Q: What chemical problem does this site pose for a binder?

A: The target, a chalcone isomerase domain-containing protein from Comamonadaceae, sets exposed aromatic and aliphatic side chains beside a mixture of acidic and basic ones. A binder has to cover the greasy part while accommodating the charges. All structures and binding effects here are computed predictions, not laboratory measurements.

Q: These are the starting sequences, with the nanobody numbered sequentially rather than by an antibody scheme.

Target: MPMDHSLQTIRALRLHPRGLQVLGCALLLGALASEVQAQSTTVTSPNAAFSRPEVTGLGGVVPTAPVRLRVWGFEVYDARLWTPVGFRHSTYTQFPFALELQYLRKLEGTAIASRSIDEMRRVGSFSDAQAQSWLTAMRELFPDVRQGERITGLNLPGVGAEFWFNGQRVGVVKDPAFARLFFGIWLDERTSEPKMRAQLLQGLQP

Nanobody: QVQLVESGGGLVQAGGSLRLSCAASGSVTSANPMGWYRQAPGKQRELVAAIFGGSDTNYADSVKGRFTLSRDNAKNTVYLQMNSLKPEDTAVYYCNVKKGDQYWGQGTQVTVSS

Co-folded model of the target and the binder:
Amino acid sequence: MPMDHSLQTIRALRLHPRGLQVLGCALLLGALASEVQAQSTTVTSPNAAFSRPEVTGLGGVVPTAPVRLRVWGFEVYDARLWTPVGFRHSTYTQFPFALELQYLRKLEGTAIASRSIDEMRRVGSFSDAQAQSWLTAMRELFPDVRQGERITGLNLPGVGAEFWFNGQRVGVVKDPAFARLFFGIWLDERTSEPKMRAQLLQGLQP
Amino acid sequence: QVQLVESGGGLVQAGGSLRLSCAASGSVTSANPMGWYRQAPGKQRELVAAIFGGSDTNYADSVKGRFTLSRDNAKNTVYLQMNSLKPEDTAVYYCNVKKGDQYWGQGTQVTVSS
């Protein structure tokens, strides 16, 4: 189940692809000019590519279509994966990837953290000491969110989960067990939101 | 284990007021959205009001301005203050919570007479 938090939305930013700039031509002496004119081609795409500063360090990841979580008809967030070529969702812990949540309503960061612990318990077992340590870490890292704002988690294989807020890095939980269980909220078969999981994984390899 | 107990229903004349309460047990917190649905005879259950987090309240258009939802975290209880009641508000009112799964109370009857 995606985290069942509601309250805030941030709009995704769109970036235009950059035109290729061609080197100016100059003939220095006596030869015919050979010039590759700058291609200021504006290629209008119906879905202009957009970028996120938070995923640039993952190298080569591409976004999936967003999936909206609704609770009782109220929109909570849009979830989107950023996955590398060759991503396998059955072994997601082995890949660098990102999960982006763009909130459609206001939520308190402490509520997001508490909900994450509850949802992680569906994915697998962990001790009360782990729960307390992870809850403390998430409370320190997770800001309150408003409509349109985003929190992005990066899976860093063998390291843990790194978090970003509106394109700014907020910190890392250096624990691979945490990362497995945290991203399992959305990606594991035991999720409380199996329809959302199916939509998030559409077109991805098992 | 989540259990929800509604109270505060009853018979009231049009224009009157009632206050419904829903006490949650278990590990329910303000991180778990809570709300009220209602079901009139012969109709489908419909959302009345919902609270997300500690204070983000949302209302169906048919009750906006007349009903107020609030949450007391210390008592793990939500309250639905229903003012300016109309015969159309007659229904069984159900509390619910989303904690992974959804959990429902047994309901409390509200009857608004003309």

Where does the nanobody sit?

A: Its CDR loops and framework gather around the target's Val71, Trp72 and Phe74. Binder Asp56 pairs with target Arg105, while CDR1 and CDR3 reach the helix bearing target Arg115 and Asp118.

Q: What comes of tyrosine in place of Gly100 and glutamate in place of Asp101, in the binder's CDR3?

A: Predicted binding is essentially unchanged, so the starting design remains the current lead. In a different pose, the tyrosine rests against target Arg122, but position 101 loses its salt bridge to that arginine. The two may offset each other.

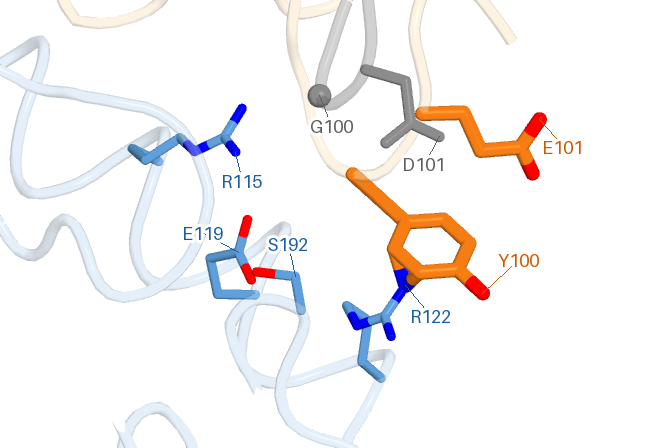
Tyrosine in place of Gly100 and glutamate in place of Asp101 near target Glu119 and Arg122, with old side chains gray, new ones orange and target residues blue. Throughout, dashed lines are the polar contacts of just the one model drawn; some don't hold up in repeat predictions, and the text doesn't count them.

Q: And alanine in place of Asn32 in CDR1, with phenylalanine in place of Asp56 in CDR2?

A: A large predicted loss. The mutant has no reliable pose. Removing the salt bridge to target Arg105 is a plausible cause, but the two mutations cannot be separated.

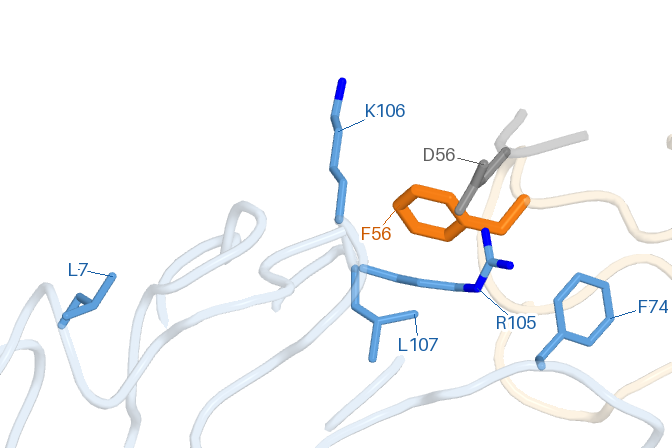
Phenylalanine in place of Asp56, near target Phe74, Arg105 and Lys106.

Q: What about tyrosine in place of Asn32?

A: This brings a predicted gain and becomes the current lead. Asparagine only grazes target Arg115 and Asp118, whereas tyrosine lies against both and hydrogen-bonds to Asp118. Its long ring and polar tip seem to suit this charged helix, even though binder Lys98 and Lys99 lose their salt bridges as the pose shifts.

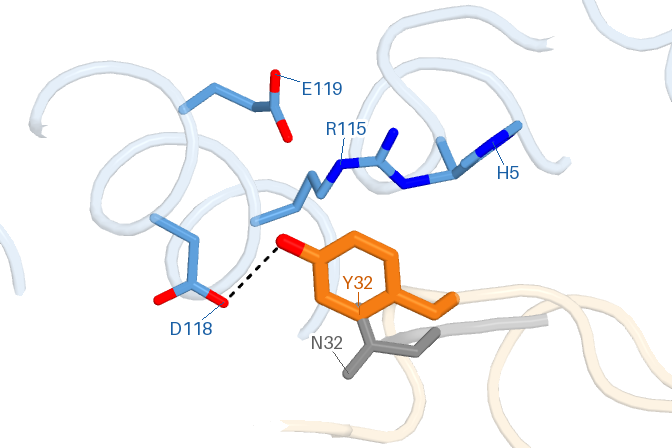
Tyrosine in place of Asn32, near target Arg115, Asp118 and Glu119.

Q: In CDR2, how do leucine in place of Ser55 and glutamine in place of Asp56 fare?

A: The pair gives a predicted loss. Leucine finds no stable partner. Glutamine still touches target Arg105, but lacks aspartate's salt bridge to it and hydrogen bond to the backbone of target Lys106, which may explain the decline.

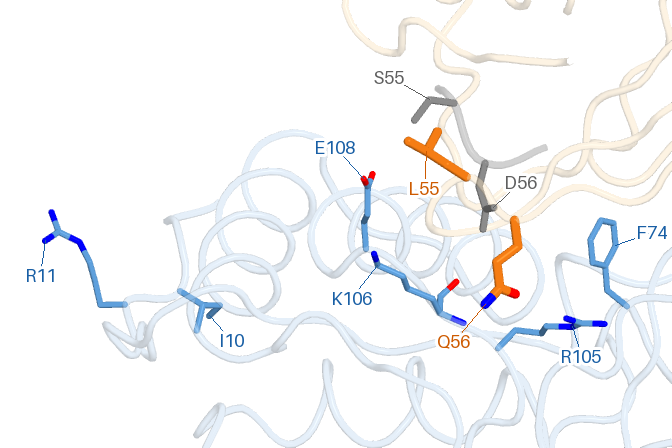
Leucine in place of Ser55 and glutamine in place of Asp56, near target Arg105, Lys106 and Glu108.

Q: What does arginine in place of Tyr32 do?

A: It causes a large predicted loss, with no dependable pose. Arginine could in principle pair with target Asp118, but it gives up the ring and probably brings positive charge too near target Arg115.

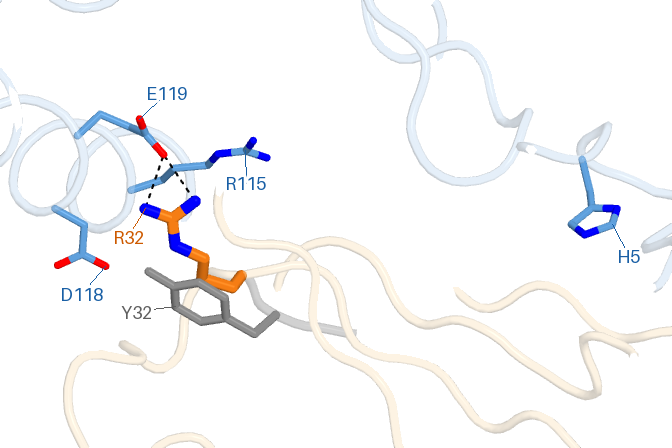
Arginine in place of Tyr32, near target Arg115 and Asp118.

Q: And serine in place of Gly53, in CDR2?

A: The result is a predicted loss. Serine adds contact with target Leu107 and a hydrogen bond to the backbone of target Glu108, but the pose moves and binder Ala31 slips off target Arg115. The loop may need glycine's small size or flexibility.

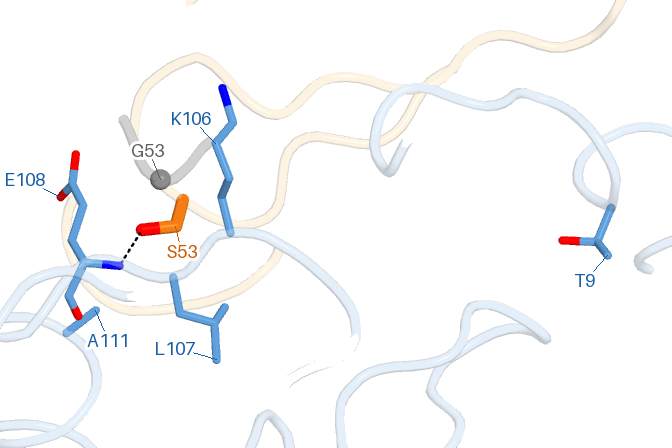
Serine in place of Gly53, near target Leu107 and Glu108.

Q: What happens with asparagine in place of Asp56 and arginine in place of Lys99?

A: They produce a predicted loss. Neither residue at CDR3 position 99 holds a steady contact. Asparagine hydrogen-bonds to target Arg105 and the Lys106 backbone but cannot form a salt bridge, suggesting that the charge itself matters.

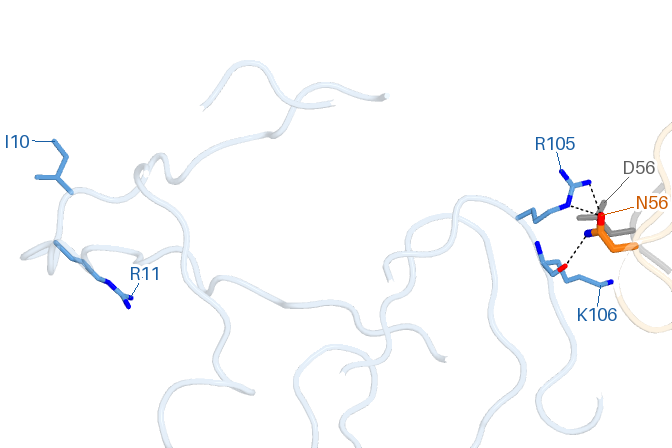
Asparagine in place of Asp56, near target Arg105 and Lys106.

Q: How about glutamate in place of Ser55 and arginine in place of Gly100?

A: The prediction is about level, and the current lead stays. Glutamate, like serine, only brushes target Lys106. Arginine reaches target Arg122, where repulsion may cancel the added contact.

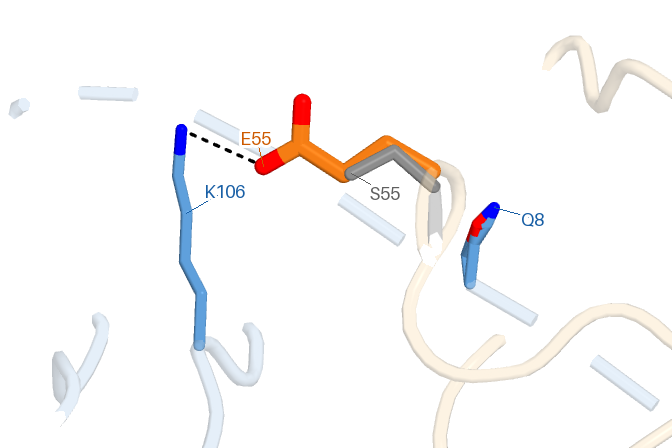
Glutamate in place of Ser55, near target Lys106, with the old binder laid onto the new pose.

Q: What follows from valine in place of Phe52, in CDR2?

A: A large predicted loss follows, and no convincing pose emerges. Phenylalanine spans target Val71, Phe74 and Arg105. Valine is hydrophobic too, but probably too short to fill that space.

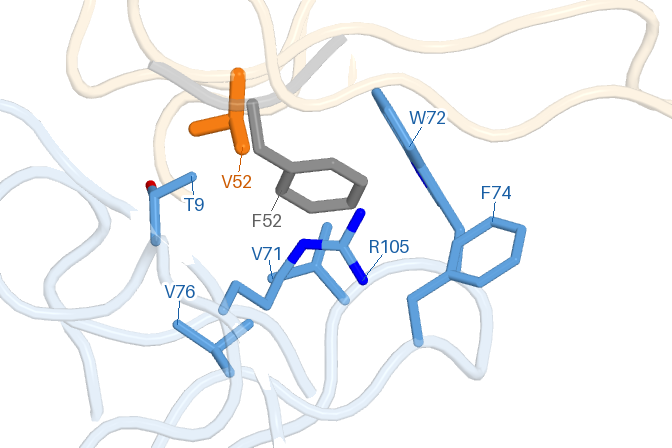
Valine in place of Phe52, laid onto the earlier pose near target Val71, Phe74, Val76 and Arg105.

Q: And glutamate in place of Gly54 in CDR2, with valine in place of Asn96 in CDR3?

A: Together they yield a predicted gain and become the current lead. Valine offers target Trp72 a nonpolar neighbour, and binder Tyr37 comes back against that ring. Glutamate keeps the backbone hydrogen bond to target Glu108 and adds side-chain contact, despite their like charges. Neither mutation can be credited alone.

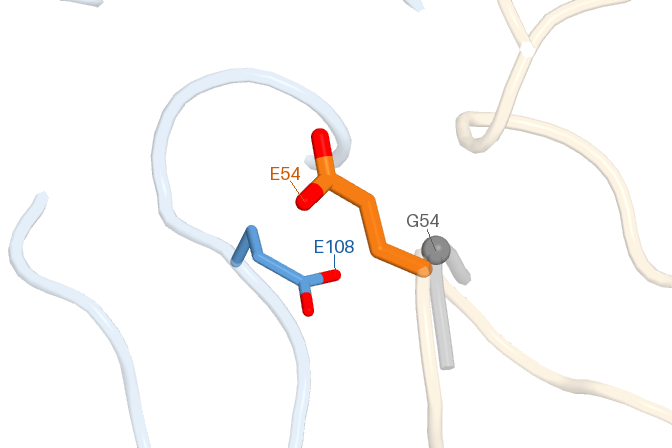
Glutamate in place of Gly54, beside target Glu108.

Q: In CDR1, what about arginine in place of Tyr32 with asparagine in place of Pro33?

A: The predicted loss is large, and the pose is unresolved. Proline's contact with target Val71 and Trp72 is at stake, but arginine alone already gives a large predicted loss, so little can be concluded about position 33.

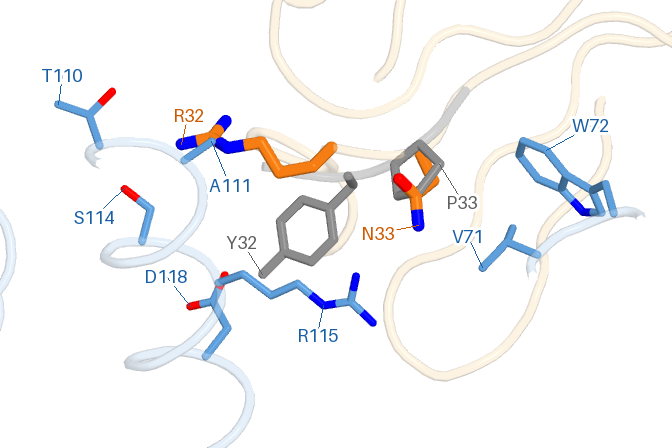
Arginine in place of Tyr32 and asparagine in place of Pro33, laid onto the earlier pose near target Trp72, Arg115 and Asp118.

Q: How do serine in place of Tyr32 and glutamine in place of Asn58 compare with the current lead?

A: They show a predicted loss. Serine hardly reaches target Arg115 and lets go of Asp118. In CDR2, glutamine stays against target Phe74 but drops the hydrogen bond to Arg105. Either could be responsible.

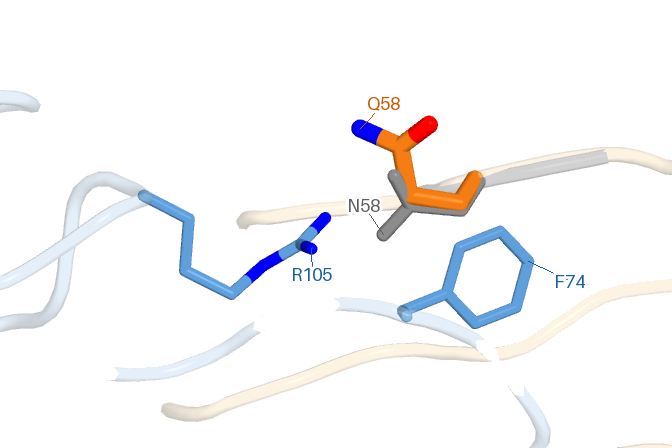
Glutamine in place of Asn58, near target Phe74 and Arg105, with the old binder laid onto the new pose.

Q: And proline in place of Phe52, with tyrosine in place of Asp101?

A: This mutant suffers a large predicted loss. Proline retains target Phe74 but loses Val71, Val76 and Arg105. Tyrosine's new contacts with target Arg122 and Ser192 apparently cannot compensate.

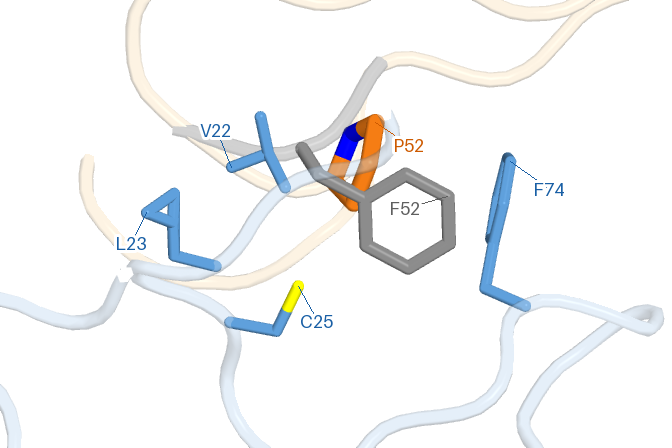
Proline in place of Phe52, near target Phe74, with the old binder laid onto the new pose.

Q: What about leucine in place of Phe52?

A: There is no appreciable predicted change, and the current lead stands. Leucine keeps target Phe74 and Val76, trading Val71 and Arg105 for Leu107. Set beside valine and proline, this suggests that hydrophobic reach matters more than aromaticity.

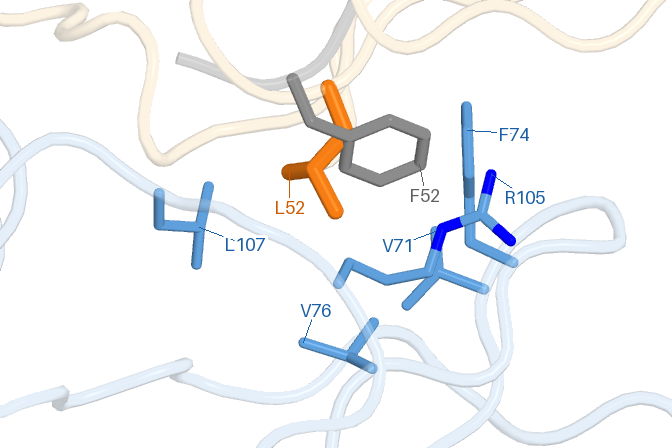
Leucine in place of Phe52, near target Phe74, Val76 and Leu107.

Q: What do methionine in place of Glu54 and serine in place of Gly100 do?

A: Predicted binding holds roughly steady, so neither is kept. Methionine touches target Glu108 without the charge clash, but the backbone hydrogen bond disappears. Serine hydrogen-bonds to target Glu119, while binder Lys98 loses the salt bridge to target Glu193 that it has in the current lead. These exchanges may balance.

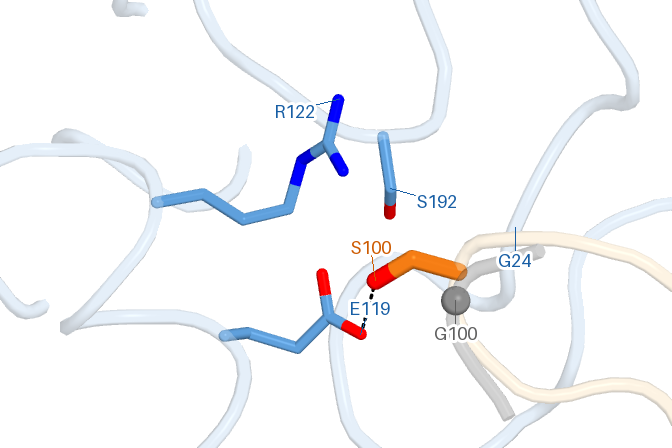
Serine in place of Gly100, near target Glu119 and Arg122, with the old binder laid onto the new pose.

Q: And glutamate in place of Asp56, with arginine in place of Asn58?

A: A predicted loss results. Glutamate preserves the salt bridge to target Arg105, but arginine forfeits asparagine's hydrogen bond to it. Binder Tyr37, Leu47 and Phe52 also lose hydrophobic contacts, so the longer side chains may disturb the fit.

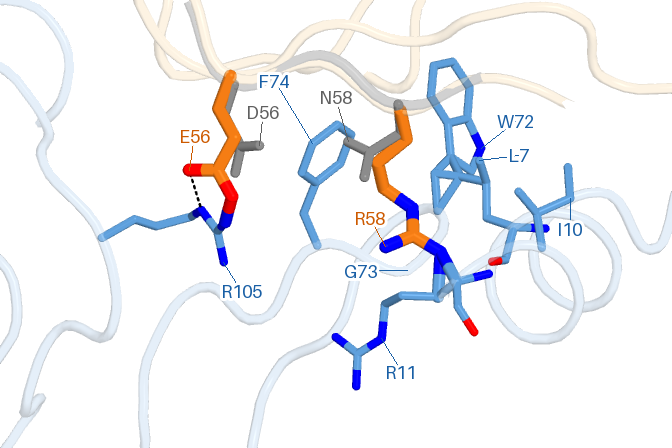
Glutamate in place of Asp56 and arginine in place of Asn58, near target Phe74 and Arg105, with the old binder laid onto the new pose.

Q: How does glutamine in place of Ser55 fare?

A: It comes out as a predicted loss. Serine grazes target Lys106 and Glu108, and glutamine holds neither. The cost seems indirect, since the shifted pose takes binder Tyr37 off target Trp72 and binder Leu47 off target Phe74.

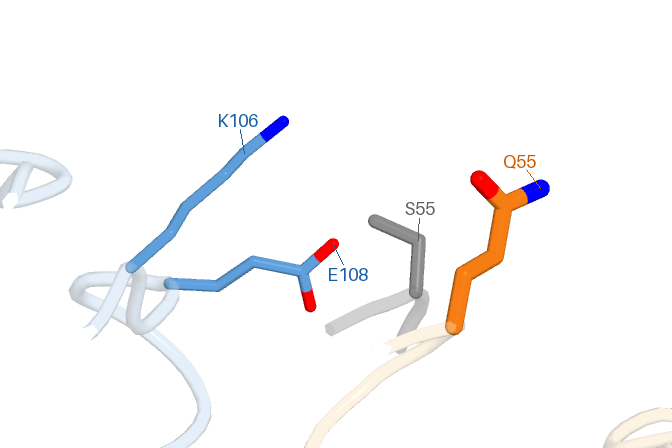
Glutamine in place of Ser55, near target Lys106 and Glu108.

Q: What about glycine in place of Ser30 in CDR1, with tyrosine in place of Lys98 in CDR3?

A: These give a predicted gain and become the current lead. Tyrosine keeps lysine's contacts with target Val71 and Trp72 but surrenders the Glu193 salt bridge; a ring may suit that greasy surface better. Glycine makes no lasting contact, though it could help CDR1 adjust, and binder Glu54 gains a hydrogen bond to target Thr110. Each mutation's share is unknown.

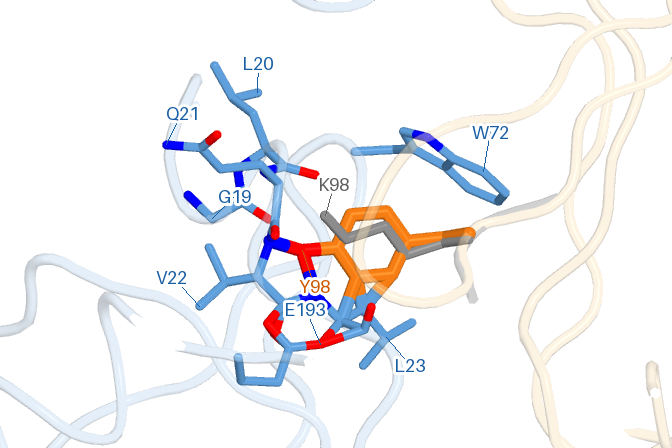
Tyrosine in place of Lys98, near target Trp72 and Glu193, with the old binder laid onto the new pose.

Q: Which design is best overall?

A: That mutant, with a large predicted gain over the start and a confidently modelled interface. It carries Gly30, Tyr32, Glu54, Val96 and Tyr98.

Final nanobody: QVQLVESGGGLVQAGGSLRLSCAASGSVTGAYPMGWYRQAPGKQRELVAAIFGESDTNYADSVKGRFTLSRDNAKNTVYLQMNSLKPEDTAVYYCVVYKGDQYWGQGTQVTVSS

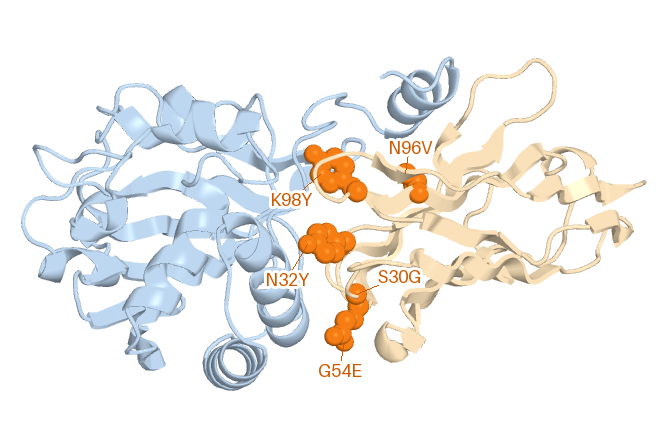
The final complex, with the target pale blue, the binder pale orange and side chains that differ from the start as orange spheres.

Q: What does this target want from a binder?

A: The predictions favor a hydrophobic cover for target Val71, Trp72 and Phe74. Binder position 52 does best with phenylalanine or leucine, supported by Pro33, Tyr37, Leu47, Val96 and Tyr98, though those last two appear only in paired mutations. They also favor tyrosine at binder position 32 against target Arg115 and Asp118, and short polar partners for target Arg105, namely Asp56 and Asn58, again on evidence from pairs.

They disfavor arginine at binder position 32, short side chains at 52, serine at 53, glutamine at 55 and, probably, removing the charge at 56. Extra contacts from positions 100 and 101 bring no evident predicted benefit, and a new contact seems worth little if it unsettles the hydrophobic centre.